# Fitting a helical minibinder to LptD

This site posed a mixed chemical problem: a binder had to cover strands rich in aromatic and aliphatic side chains while also accommodating basic residues and the polar backbone of a loop. The target was the LPS-assembly protein LptD from Chitinophagaceae, possibly a single domain of it, and the binder was a 71-residue design with two helices joined by a loop.

Target sequence: MNVNGSFNLTPKWKFSGSASVDVKKMDIQYMTFSVNRDLHCWQLAINVIPIGFTRSFNFTVSPKAGILQDLRINRTRFFTGY

Starting binder: DLREKVVEALEELKEVIIEAAEAIFEVGDPKGVESMPEIFDVIRPALEKIDPKLERLDELSEELEEEEENS

All structures and outcomes here were computed predictions, and no binding was measured. Each variant was built on the best design so far and compared with it, and only improvements were carried forward. Residues belong to the binder unless labelled as the target's.

## The two helices and their partners

The predicted binding outlook for D51N+L57H+L64F was negative. D51 had hydrogen-bonded to target W13 and formed a salt bridge with target R37, whereas neutral N51 only hydrogen-bonded to the arginine. H57 added a hydrogen bond to target W42, and F64 reached target L68. Losing the charge pair may have outweighed those gains, although the substitutions were not separated.

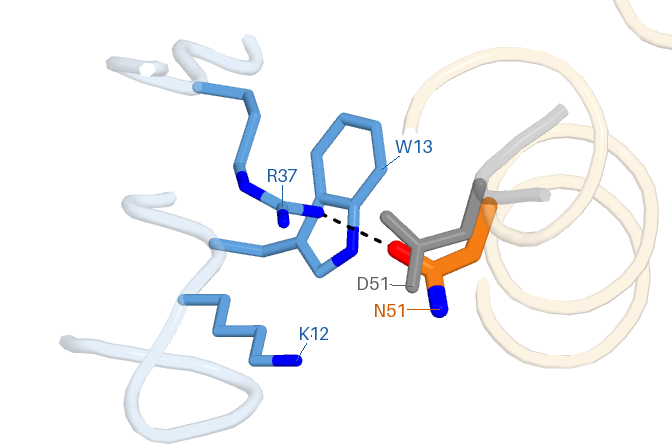
D51N beside target K12, W13 and R37, with the old side chain in gray, the new one in orange and target residues in blue. Throughout, dashed lines are the polar contacts of just the one model drawn; some don't hold up in repeat predictions, and the text doesn't count them.

When it came to I17H+F40M+L57F, modelled binding got worse. I17 had nestled against target L44, F57 and F59, and histidine retained only the last of these. M40 still met target F15, and the new phenylalanine still met target W42. A polar ring in a greasy patch was therefore a plausible culprit.

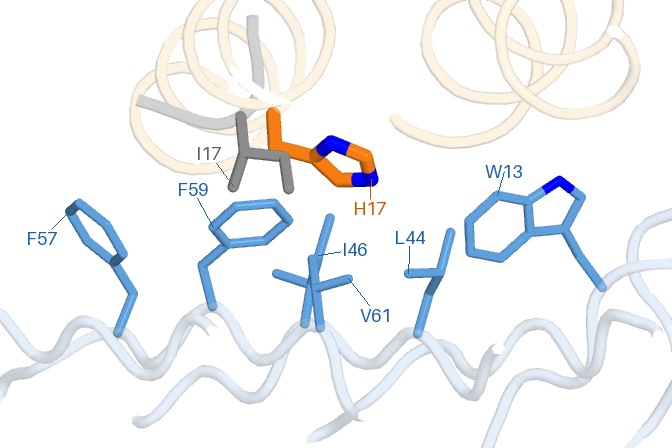
I17H among target L44, I46, F57 and F59.

For this binder, F25M+G32S+E62K helped predicted binding, and all three were kept. M25 preserved the contacts with target R55 and F79, added target S56, and hydrogen-bonded through its backbone to target R55. S32 only grazed target I28, while K62 stayed against target H40 and C41 without the glutamate's hydrogen bond. Flexible methionine may have settled more easily than a rigid ring.

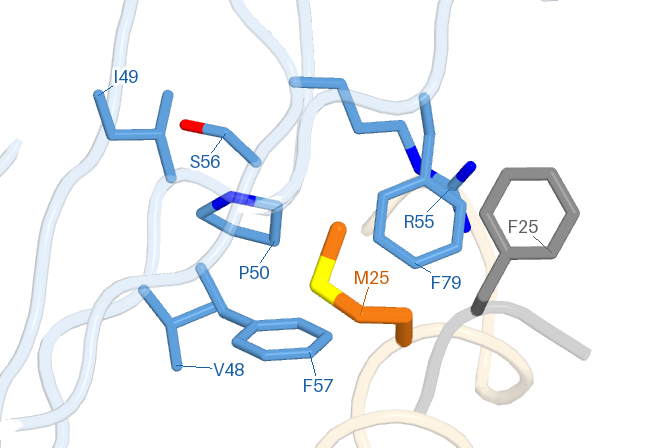
F25M near target R55, S56 and F79.

With D29G+D51W+D58S+K62I, the binder was expected to bind far less strongly. W51 lay against target K12, W13 and R37 but made none of the aspartate's polar bonds. D58 had hydrogen-bonded to the backbone of target H40 and C41, a loop that serine hardly reached. G29 and I62 also made less contact. Disrupting both aspartate sites together probably explained the large drop.

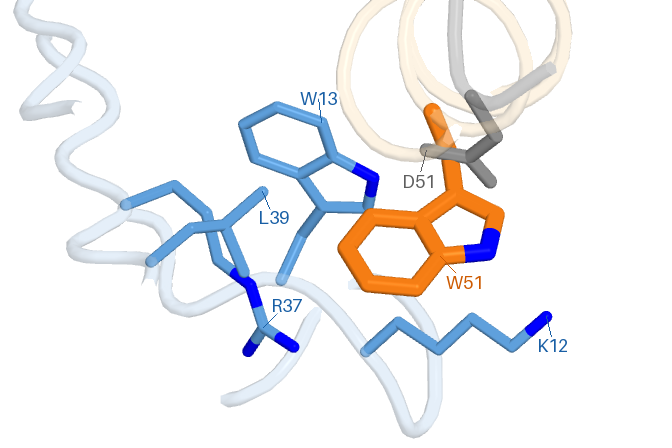
D51W beside target K12, W13, R37 and L39.

Adding K31R+L57E+D58N produced essentially no change in computed binding, so the variant was set aside. R31 lost the lysine's faint contacts, and E57 still leaned on target W42. N58 retained a hydrogen bond to the backbone of target C41, suggesting that hydrogen bonding mattered more here than charge.

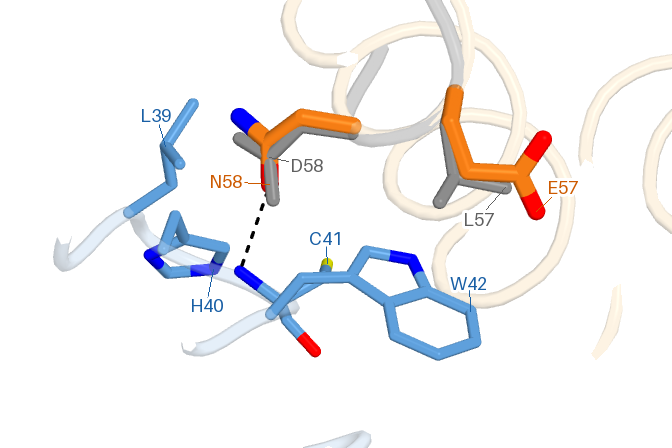
D58N and L57E alongside target L39, H40, C41 and W42.

For L13I+M25F+L57M, the modelled outlook was unfavorable. I13 lost a light touch on target V61, and M57 remained on target W42. The restored F25 kept the backbone hydrogen bond and even added target P50 and F57, so the contacts did not clearly explain the decline.

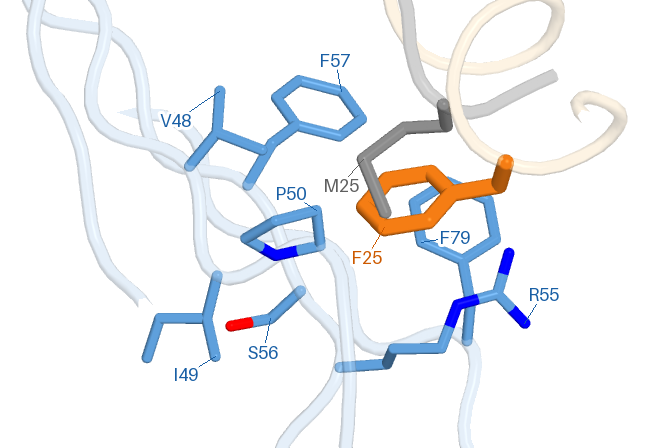
M25F near target P50, R55, S56, F57 and F79.

As for M36I+L57T+D58L, predicted binding weakened. Residue 36 shifted from target M31 to target I28, and T57 stayed on target W42. L58 touched target L39 and W42, but its hydrocarbon side chain could not replace the aspartate's hydrogen bonds to the loop backbone, which seemed the likeliest cost.

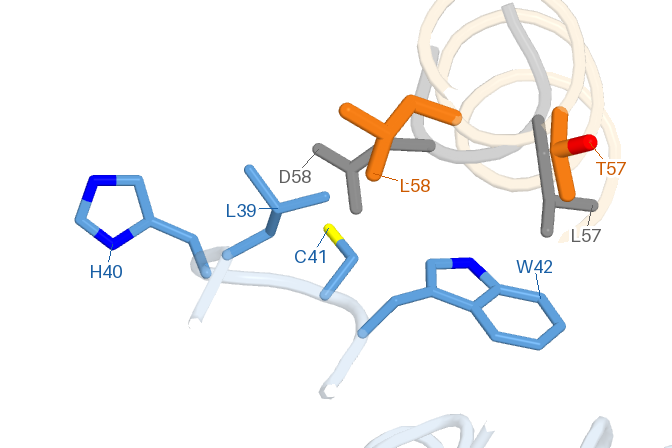
D58L and L57T alongside target L39, H40, C41 and W42.

## Along the target's strands

On its own, M36A helped computed binding and was carried forward. Methionine had rested on target M31, whereas alanine had no lasting contact. Elsewhere, I24 gained target V48 and V27 gained target F33 and P50, while the binder's loop let go of target I51. Removing bulk may have allowed the first helix to sit differently.

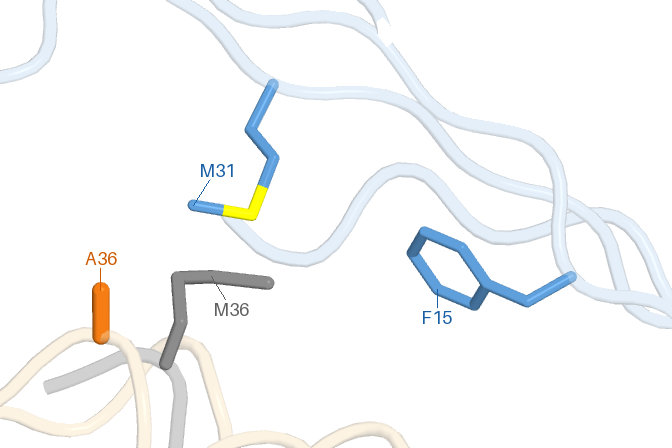
M36A near target F15 and M31.

Given A21L alone, the binder was predicted to hold the target less strongly. Alanine had touched only target F57, and leucine extended to target I46 and F59 as well. However, I17 lost target I46, and I24 lost target F33 and V48, so the larger side chain may have gained contact at its neighbors' expense.

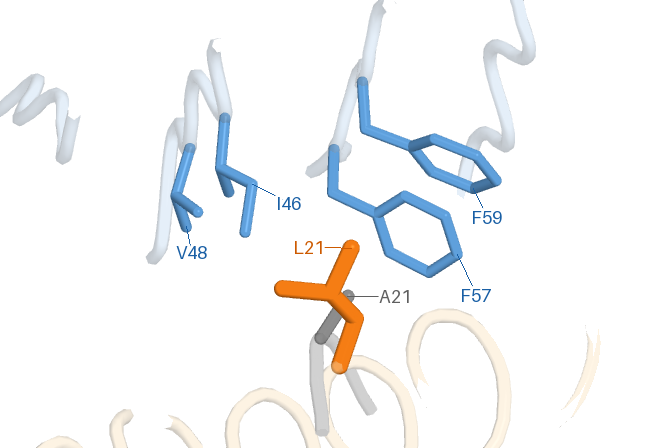
A21L among target I46, V48, F57 and F59.

When the binder took on A21L+D29R+L64F+E65L, the result was a predicted improvement, and this became the best design so far. L21 made the same trade as before. R29 lay against target R55 despite their like charges, F64 covered target L68 as well as I67, and L65 met target A65 and L68 where glutamate had made only glancing contact. Since A21L alone had hurt, the gain presumably depended on its companions, perhaps through hydrophobic packing near the binder's C-terminus.

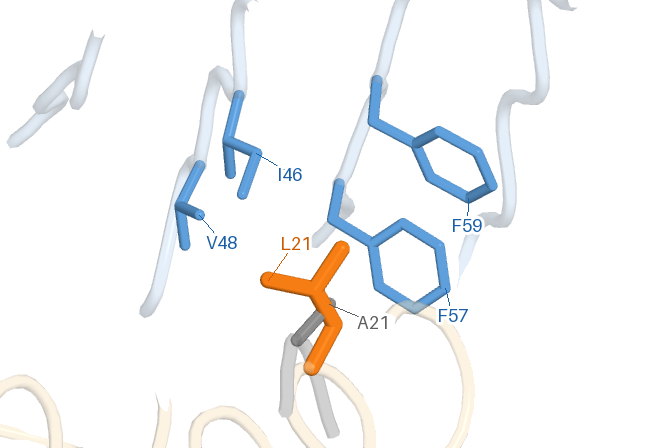
A21L in the combined variant, with target I46, V48, F57 and F59.

The computed outlook for K14T was neutral, and it was not retained. Lysine had touched target I73 and sat near the positive charge of target R75, while threonine touched target F59 instead. Any relief of repulsion brought no evident benefit.

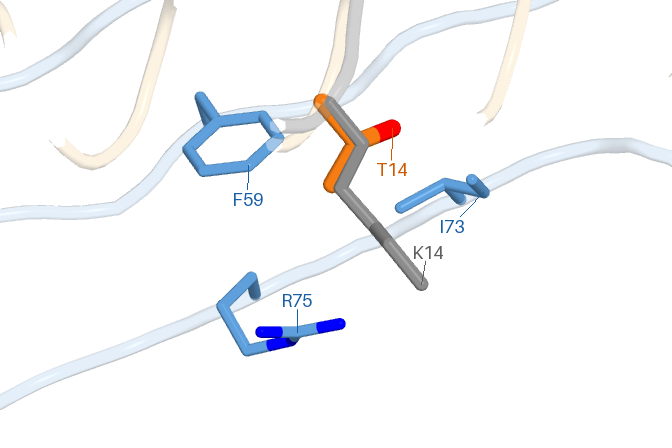
K14T near target F59, I73 and R75.

## The charged patches and the connecting loop

When it came to I43D+D51Y+E55Y, modelled binding got much worse. D43 put a charge where isoleucine had packed against target F33, and scarcely reached that ring. The tyrosines gave up the salt bridges to target K12 and R37, and Y51 also lost the hydrogen bond to target W13. Mismatches at both the hydrophobic and the charged patch probably contributed.

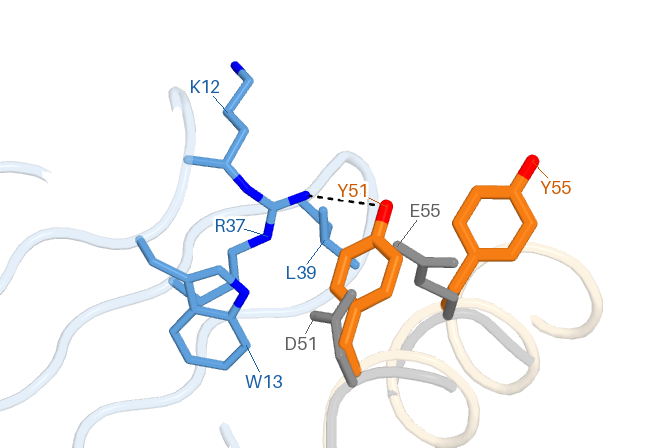
D51Y and E55Y beside target K12, W13, R37 and L39.

For this binder, P30K+V33L+F40A was neutral in the prediction and went no further. K30 lost the proline's contacts with target M31 and P50. L33 stayed against target M26 without the earlier backbone hydrogen bond, and A40 abandoned target F7, L9 and F15. New packing by I24 and M25 may have compensated.

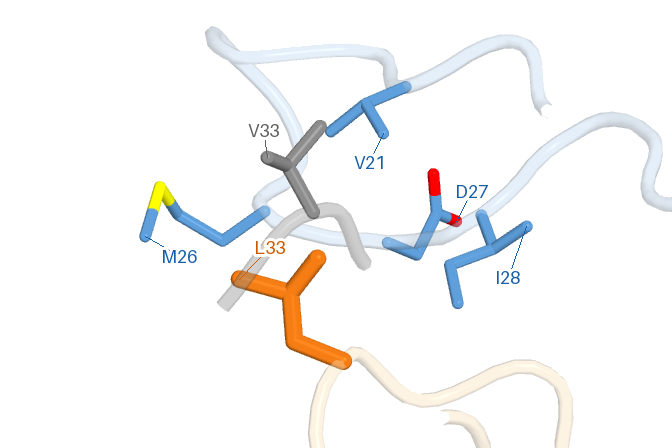
V33L near target V21, M26 and D27, with the old binder laid onto the new pose.

Carrying E22Y+G28F+E55W, the binder was expected to bind less strongly. Y22 exchanged a salt bridge with target R77 for contact with target F79, and W55 exchanged its charge pairs for contact with target L39. F28 reached a patch including target M31 and P50, which P30 then lost. The aromatic rings apparently did not repay what they displaced.

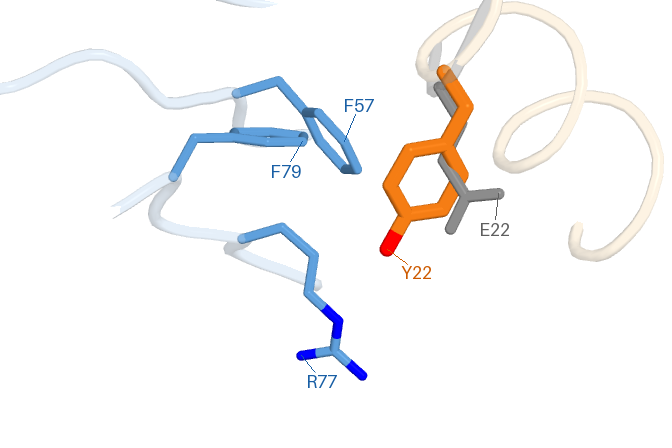
E22Y beside target F57, R77 and F79.

## The target's loops and the binder's ends

The predicted outlook for F40G+D58Y+K62I was strongly negative. Y58 lay along target L39, H40 and C41 without the aspartate's hydrogen bonds to the backbone. I62 only skimmed that loop, and G40 lost the phenylalanine's packing. Because an earlier variant had tolerated alanine at 40, position 58 was the stronger suspect, though glycine may also have destabilized the helix.

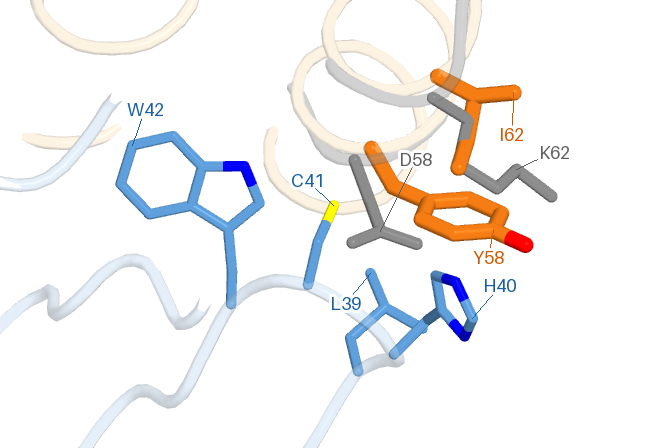
D58Y and K62I alongside target L39, H40, C41 and W42.

As for E4S+V27A+E68V, computed binding got better, and the set was kept. Positions 4 and 27 had no stable target contact before or after, and V68 sat on target I67 as glutamate had. Valine may have suited that nonpolar neighbor better, but the contacts offered little explanation.

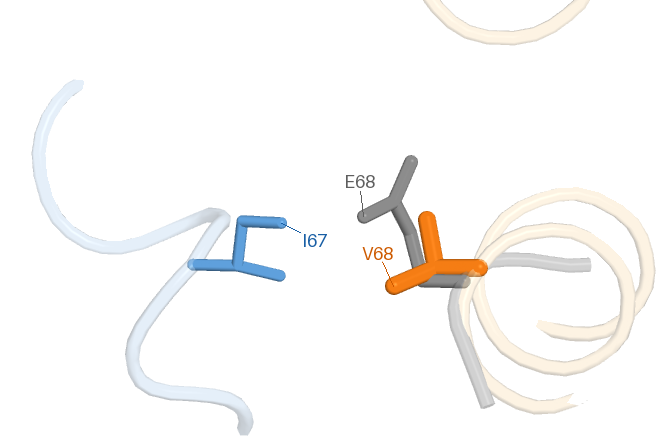
E68V next to target I67.

For this binder, R29L+E55I+K62L+L65I left predicted binding about where it was and was not adopted. L29 moved from target R55 to target P50, L62 kept target C41, and I65 moved from target A65 to target I67. I55 lost the salt bridges to target K12 and R37, suggesting that they were dispensable at this position, at least in this combination.

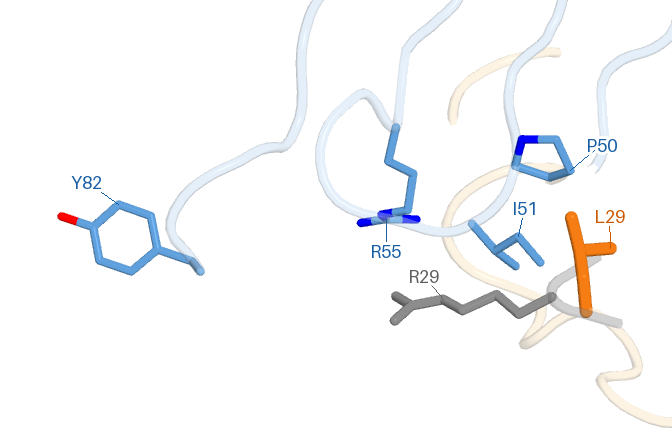
R29L near target P50, I51, R55 and Y82.

## The interface as a whole

The best design overall combined F25M+G32S+E62K, M36A, A21L+D29R+L64F+E65L and E4S+V27A+E68V. It was predicted to bind far better than the starting design, and its interface was modelled with confidence.

Final binder: DLRSKVVEALEELKEVIIEALEAIMEAGRPKSVESAPEIFDVIRPALEKIDPKLERLDELSKEFLEEVENS

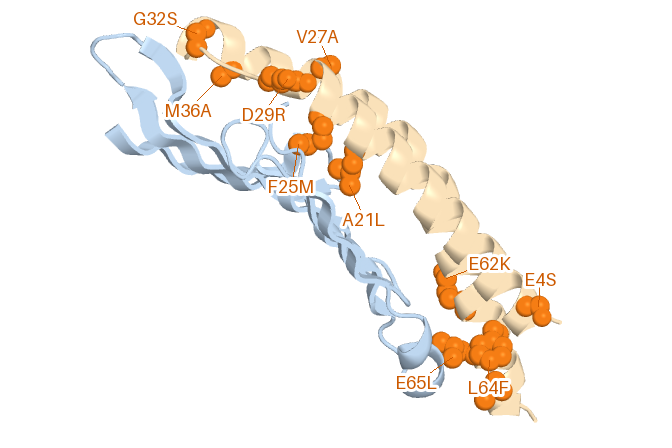
The final complex, with the target in pale blue, the binder in pale orange and side chains that differ from the start as orange spheres.

The predictions favored a long hydrophobic face, with L10, I17, I43, L47 and L54 lying against the target's strands. Within that face, they favored short polar side chains at two sites: aspartate at 51 for target W13 and R37, and aspartate at 58 for the backbone of target H40 to W42, where asparagine also appeared tolerable. They also preferred alanine to methionine at 36. Methionine at 25 and nonpolar residues at 64, 65 and 68, facing target A65, I67 and L68, belonged to improved designs, though only as parts of combinations.

The predictions disfavored variants that replaced D51, put hydrophobic residues or serine at 58, or introduced polar residues at 17 or 43, always alongside other substitutions. Leucine at 21 was unfavorable alone and acceptable in company. Overall, they favored adding hydrophobic cover where the target was nonpolar while preserving the polar bonds at 51 and 58.